Researcher: The target's only tryptophan sits in a loop between two helical stretches, at a site that also takes in strands. The protein is CRISPR-associated, possibly a single domain, and comes from an Ignavibacteriota bacterium.

Its sequence: MLINISNNHSSSWQTNQLEMAINKYESIVDFDFPRIDPILSEDEINEISEDYYIKIIPYFSNADRFNAVHLMAEPTFTFCLVSKLLKKGIEVISSTTKGEIKNTKEEGEIEFVKFRKYSNF

The starting nanobody, numbered sequentially rather than by an antibody scheme: QVQLQESGGGLVQAGGSLRLSCVASGRTIGEDWSVWFRQAPGKERKFVAAIEPERTFPAESVKGRFTISRDNAKNTVHLQMNSLKPEDTAVYYCHSLNEATPKKYWGKGTQVTVSS

Predicted complex (target, then binder):
């Protein structure tokens, strides 16, 4: 199972991204995107990350072939949550993209390339 | 007790068509991610097509030949398979996810055999 915590609901993903995710993880669940208020303290960020961590755990089953969290959010929240998940042996991934959408106004083609793991070397 | 039951498999000649059905009982699947997978002998299970309330997603290898659809009145997901090839020979599995509970359900599979 893949839990998606990003600003893009999985129903909006490009077909190749969705095919790669379903082929490996079989199921996708979209969580509410965390809106991180810029005024929050480090302790408040940790509390929000702990709340997400607690919500994630019941979704994973020992019968699942592969489990991961797809996480693309505010950097300080992301670091807290990745750290909690990796400590429990839960894989965390991000999406890599290429394209020219940053350079054009009318439309860009941001192309999904692959999933990349958050790693603690 | 939730059950998924596949039907519509069988033996068909290359270039032929089949329509698979997956009937759910014990819950409504109209809001679920529903997925068809297939598994050929000695191969890993592979994605074929998915449906969620707003969109359908065929795998690239079946795009233009296979169409996934849903009949909410019958609590059923369909896979229309056209222009069948011997490479499409597999056991086809229906899969559904309830995001609220979060429970996953699998059918027992239906055999599709495409002869040349």
């Amino acid at each position: 199972m893949l839990i998606n915590i990003s600003n893009n609901h999985s129903s909006s993903w490009q077909t190749n991204q969705l095919e790669m995710a379903i082929n490996k993880y079989e199921s996708i669940v979209d969580f509410d995107f965390p809106r991180i208020d810029p005024i929050l303290s480090e302790d408040e960020i940790n509390e929000i990350s702990e709340d997400y961590y607690i919500k994630i755990i019941p979704y994973f089953s020992n019968a699942d072939r592969f489990n991961a969290v797809h996480l693309m959010a505010e950097p300080t929240f992301t670091f807290c949550l990745v750290s909690k998940l990796l400590k429990k042996g839960i894989e965390v991934i991000s999406s890599t993209t290429k394209g020219e959408i940053k350079n054009t106004k009318e439309e860009g083609e941001i192309e999904f390339v692959k999933f990349r793991k958050y790693s603690n070397f | 007790q939730v059950q998924l039951q596949e039907s519509g498999g069988g033996l068909v000649q290359a270039g032929g068509s089949l329509r698979l059905s997956c009937v759910a009982s014990g819950r409504t699947i109209g809001e679920d991610w529903s997925v068809w997978f297939r598994q050929a002998p000695g191969k890993e299970r592979k994605f074929v097509a998915a449906i969620e309330p707003e969109r359908t997603f065929p795998a690239e290898s079946v795009k233009g030949r296979f169409t996934i659809s849903r009949d909410n009145a019958k609590n059923t997901v369909h896979l229309q398979m056209n222009s069948l090839k011997p490479e499409d020979t597999a056991v086809y599995y229906c899969h559904s996810l309830n995001e609220a509970t979060p429970k996953k359900y699998w059918g027992k599979g239906t055999q599709v055999t495409v002869s040349s």

Modeller: Every structure and binding effect here is computed, not measured. The starting design has no reliably predicted pose.

Researcher: The first trial makes A59I in CDR2 and E99Y in CDR3. How does it fare?

Modeller: It ranks lower than the start. Neither design has a trustworthy pose, so contacts cannot say why.

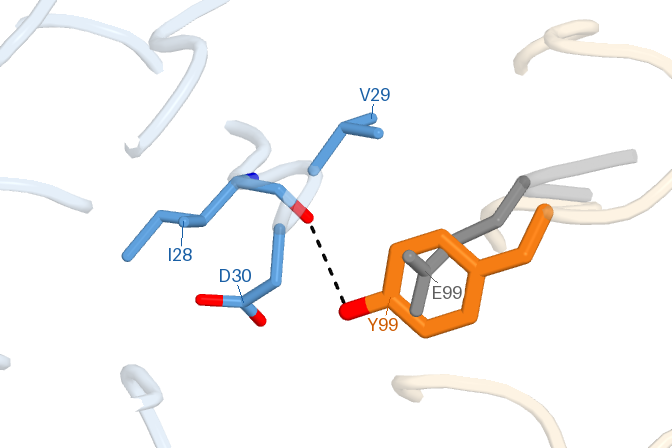
E99Y near target I28, V29 and D30, with the old side chain gray, the new one orange and target residues blue. These views use one predicted model apiece and draw its polar contacts as dashes; only those that persist from model to model count as bonds in the text.

Researcher: And A50D in CDR2 with L97P in CDR3?

Modeller: That also underperforms the start in silico. The placement stays uncertain, leaving the loss unexplained.

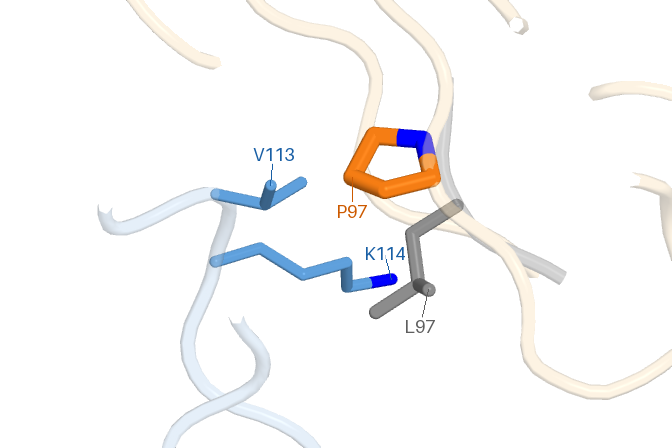
L97P with target V113 and K114, the old binder laid onto the new pose.

Researcher: What about W33Y in CDR1, with E99S and P102G in CDR3?

Modeller: The modelled interaction gets stronger, and this becomes the best design so far. A pose emerges, with Y33 grazing target S10, L18, I22 and I28, S99 brushing V29 and Y59, and G102 just reaching M1 and Y59. Smaller side chains may let the loops settle, though no single replacement can take the credit.

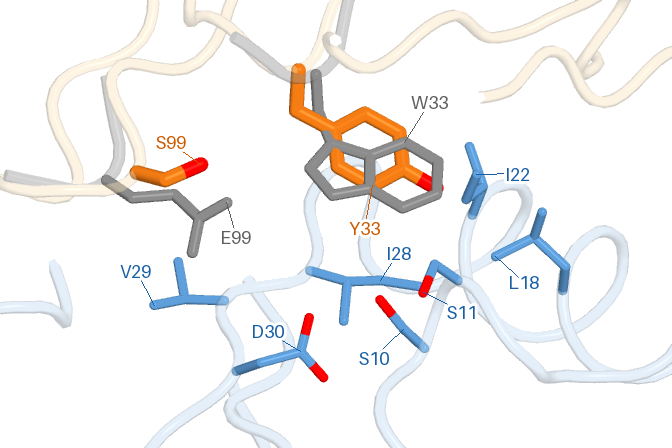
W33Y and E99S with target S10, S11, L18, I22, I28, V29 and D30.

Researcher: What do F57L in CDR2 and G102R do to that design?

Modeller: It ranks lower. The binder's F57 rests against target S11 and L18, but with the smaller leucine and a long arginine replacing glycine, the pose becomes unreliable.

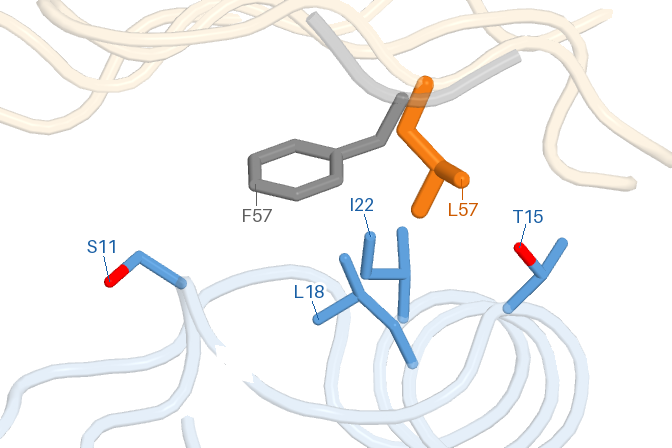
F57L with target S11, T15, L18 and I22.

Researcher: Suppose G102R comes with S99N.

Modeller: The pair is computed to be highly unfavorable. Both original residues sit lightly against target Y59, and once they are enlarged there is no dependable pose.

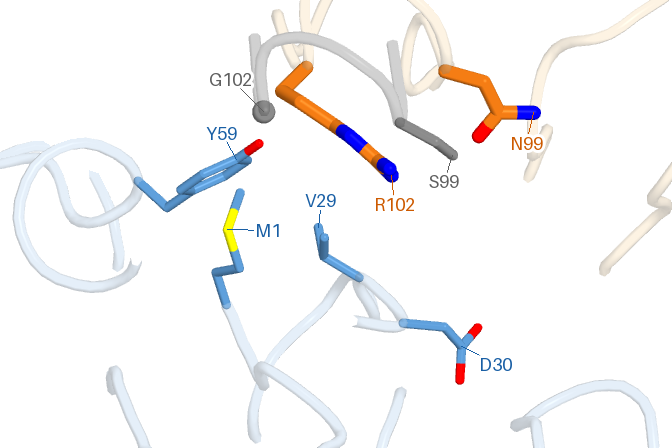
G102R and S99N with target M1, V29, D30 and Y59.

Researcher: How about L97I and T101V, both in CDR3?

Modeller: They underperform in silico. L97 lies on target S27 and V29, and T101 skims Y59. Isoleucine branches closer to the backbone and valine lacks threonine's hydroxyl, so either could be what unsettles the pose.

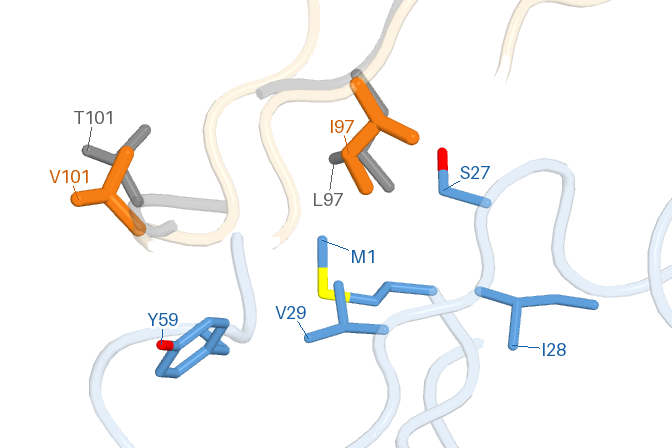
L97I and T101V with target M1, S27, I28, V29 and Y59.

Researcher: And G102R alone?

Modeller: It ranks far lower. Glycine's faint contact with target M1 and Y59 gives way to an uncertain pose, so this replacement is harmful by itself. Perhaps the loop needs glycine's small size or backbone freedom.

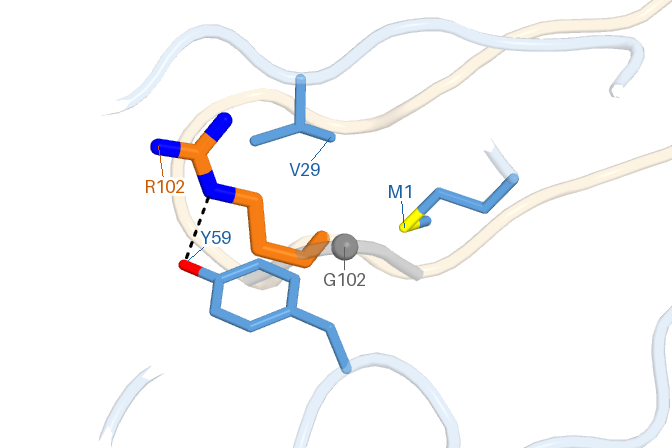
G102R with target M1, V29 and Y59.

Researcher: What happens with E54T in CDR2?

Modeller: It outperforms the best design so far in silico and is kept. E54 has no stable contact, while threonine just touches target S11. Neighboring R55 gains a hydrogen bond to the backbone of the target's tryptophan, W13, although F57 slips off S11. The shorter, uncharged residue may help CDR2 seat itself.

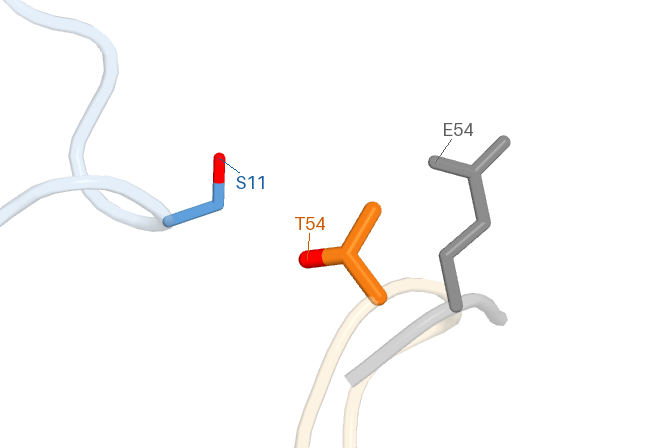
E54T beside target S11.

Researcher: Next come I29L in CDR1 and E52F in CDR2.

Modeller: The modelled interaction gets much stronger, and both are carried forward. Binder position 29 makes no lasting contact either way. E52 meets only target S11, whereas phenylalanine also covers L18, a plausible hydrophobic gain, though it is not tested alone. Y33 leaves target I22 to lie against I28 and hydrogen-bond to its backbone, and binder V35 takes over I22.

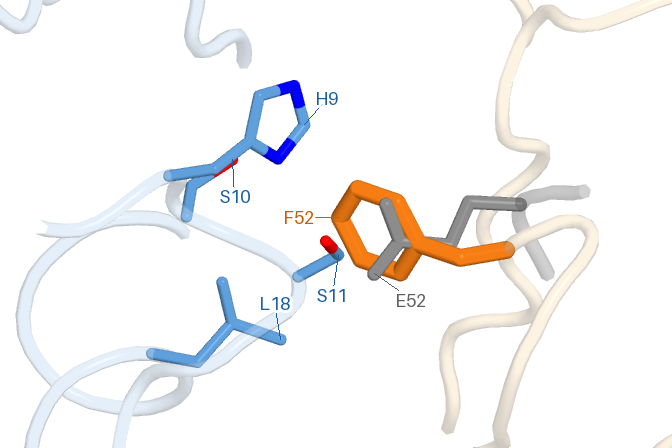
E52F with target H9, S10, S11 and L18.

Researcher: What follows from F52R and F57P in CDR2?

Modeller: The design ranks far lower. Arginine hydrogen-bonds to target H9 and S10 and forms a salt bridge with D30, while proline retains only T15. Both rings are gone from S11 and L18, Y33 loses I28, and V35 loses I22. Binder T56 reaches L18, but the new contacts apparently cannot replace that packing.

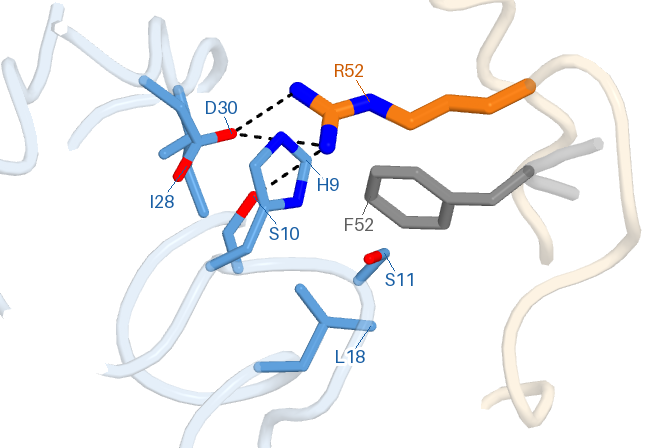
F52R with target H9, S10, S11, L18, I28 and D30.

Researcher: And Y33F, L97P and G102S together?

Modeller: They are computed to be strongly unfavorable. Without its hydroxyl, residue 33 still touches target I28 but loses the hydrogen bond. Proline holds S27 and gives up V29. Serine leans on Y59, while binder A100 loses its backbone hydrogen bond to that tyrosine. Any of these could contribute.

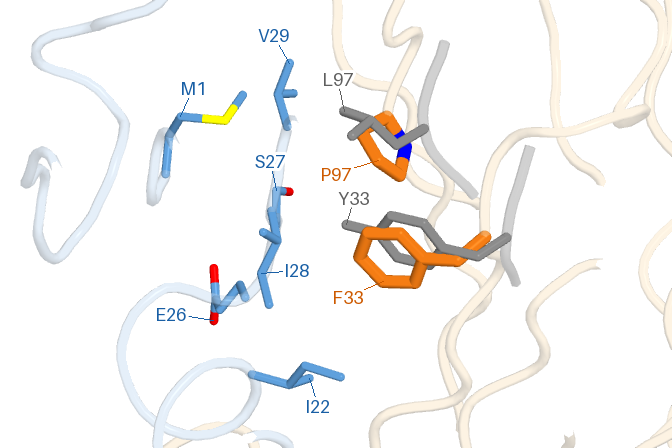
Y33F and L97P with target M1, I22, E26, S27, I28 and V29.

Researcher: What about S99F and A100M in CDR3?

Modeller: The modelled interaction gets much weaker. Phenylalanine only grazes target I28, and methionine trades alanine's backbone hydrogen bond for a glancing touch on Y59. Y33 moves from I28 to I22, which V35 loses, suggesting that the bulk shifts the binder.

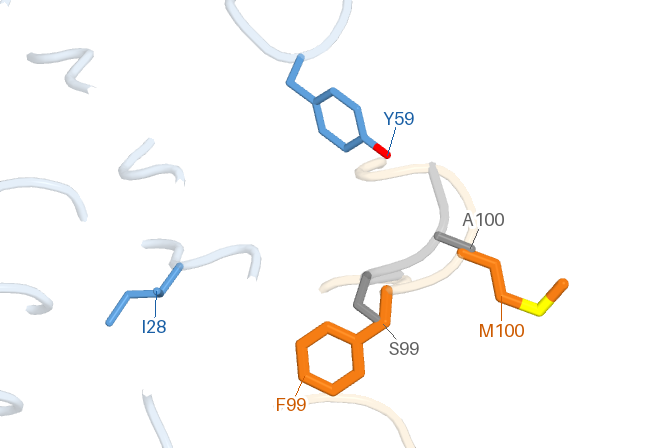
S99F and A100M with target I28 and Y59.

Researcher: How do S99A and G102I compare?

Modeller: They underperform badly in silico. Alanine loses serine's light contacts with target V29 and Y59. Isoleucine sits against Y59, but Y33 again loses I28, and V35 loses I22. As with serine at 102, more contact with Y59 accompanies losses elsewhere.

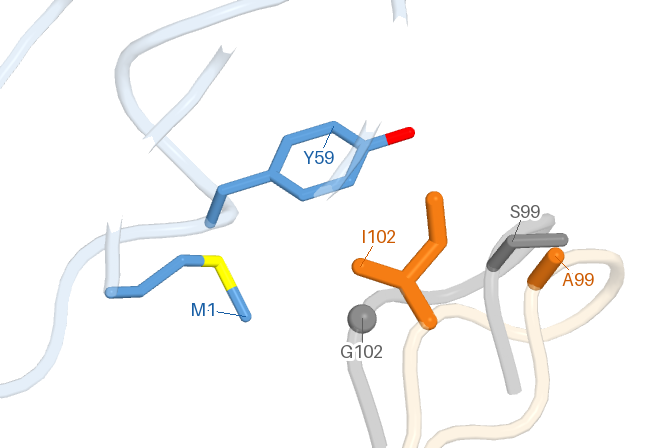
G102I and S99A with target M1 and Y59.

Researcher: Now take F57I, G102R and, also in CDR3, K104R.

Modeller: That ranks lower. Isoleucine keeps target T15 and L18 but drops S11, and R104 preserves lysine's contacts, including the salt bridge to D64. This time R102 finds a place against V29, F31 and Y59, hydrogen-bonding to the backbone of D30, so arginine can fit. Binder framework residues gain contacts too, but Y33 stops packing against I28 and A100 loses its bond to Y59.

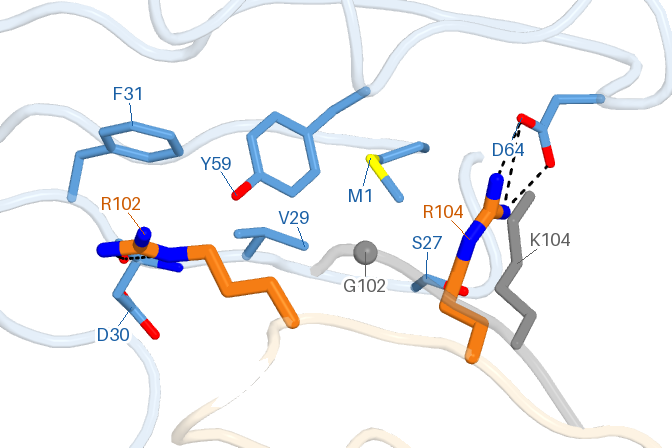
K104R and G102R with target M1, S27, V29, D30, F31, Y59 and D64.

Researcher: What do F57W and L97F bring?

Modeller: The pair outperforms the best design so far in silico and is kept. Tryptophan retains target S11, T15 and L18 and adds a hydrogen bond to the backbone of W13, something phenylalanine's side chain cannot donate. F97 keeps S27 and exchanges V29 for I22 and I28. Y33 leaves I28 to hydrogen-bond with S10 and the S11 backbone, which R55 also bonds to, while F52 releases L18. Y33's bond to I28 is evidently dispensable in this arrangement.

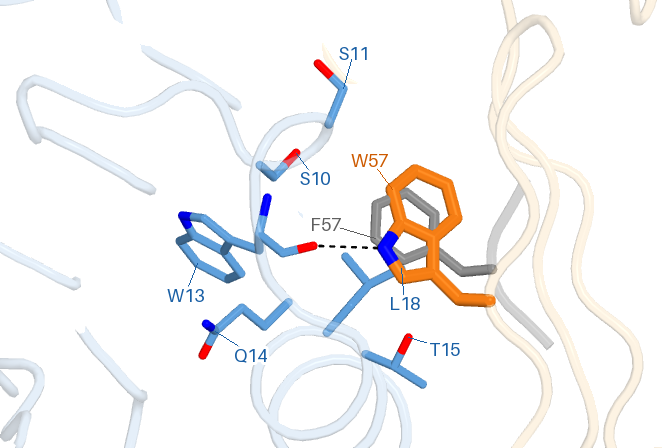
F57W with target S10, S11, W13, Q14, T15 and L18.

Researcher: And Y33L and V35G in CDR1, with H95R in CDR3?

Modeller: The modelled interaction becomes far weaker. Leucine still touches target L18 but cannot make tyrosine's hydrogen bonds, and glycine leaves I22. Arginine keeps histidine's bond to the E26 backbone and adds a salt bridge there, yet binder W106 loses E26 and K104 loses M1. The losses seem to outweigh the added charge pair.

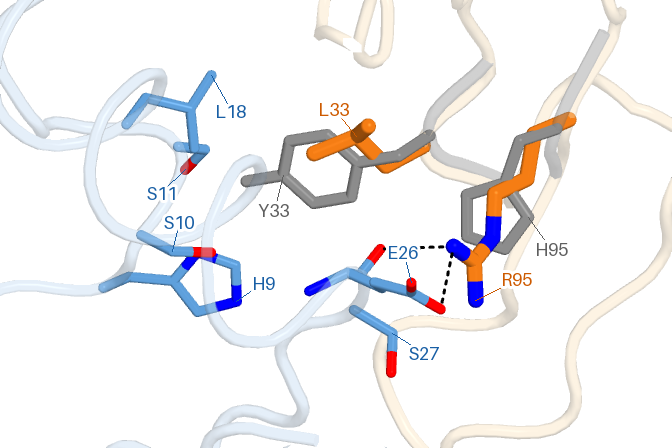
Y33L and H95R with target H9, S10, S11, L18, E26 and S27.

Researcher: Which design comes out best overall?

Modeller: The one carrying I29L, W33Y, E52F, E54T, F57W, L97F, E99S and P102G. It ranks far higher than the start, with a confidently predicted interface.

Its sequence: QVQLQESGGGLVQAGGSLRLSCVASGRTLGEDYSVWFRQAPGKERKFVAAIFPTRTWPAESVKGRFTISRDNAKNTVHLQMNSLKPEDTAVYYCHSFNSATGKKYWGKGTQVTVSS

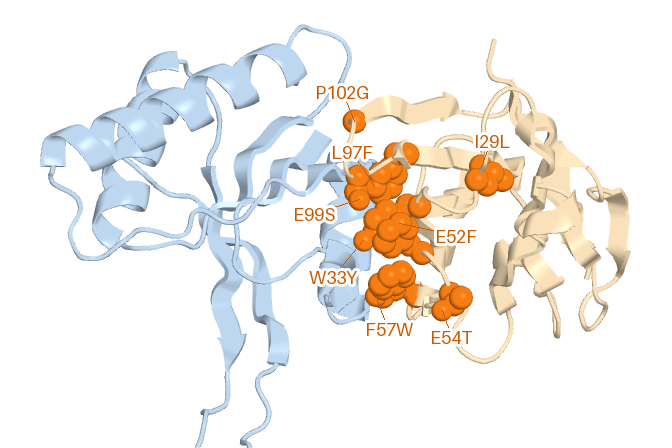
The final complex, with the target pale blue, the binder pale orange and side chains that differ from the start as orange spheres.

Researcher: So what does this target want from a binder?

Modeller: The predictions favor aromatic side chains over target S11, L18, I22 and I28, supplied by binder Y33, F52, W57 and F97. Binder V35, F37 and F47 help cover I22. They also favor hydrogen-bond donors at 33, 55 and 57, facing target S10 and the backbone of S11 and W13, and threonine over glutamate at 54.

Around target E26, the model places a salt bridge from binder R45, a backbone bond from H95 and packing from W106, while K104 pairs with target D64. These residues are inherited from the start, so their individual value is untested.

The predictions prefer a small-residue stretch in CDR3, with G102 and with S99 bonding backbone to backbone with target D30. They disfavor arginine at 102 and, in the combinations tried, other replacements at 99 to 102, proline at 97, losing the rings at 33, 52 or 57, and gaining salt bridges at the cost of packing.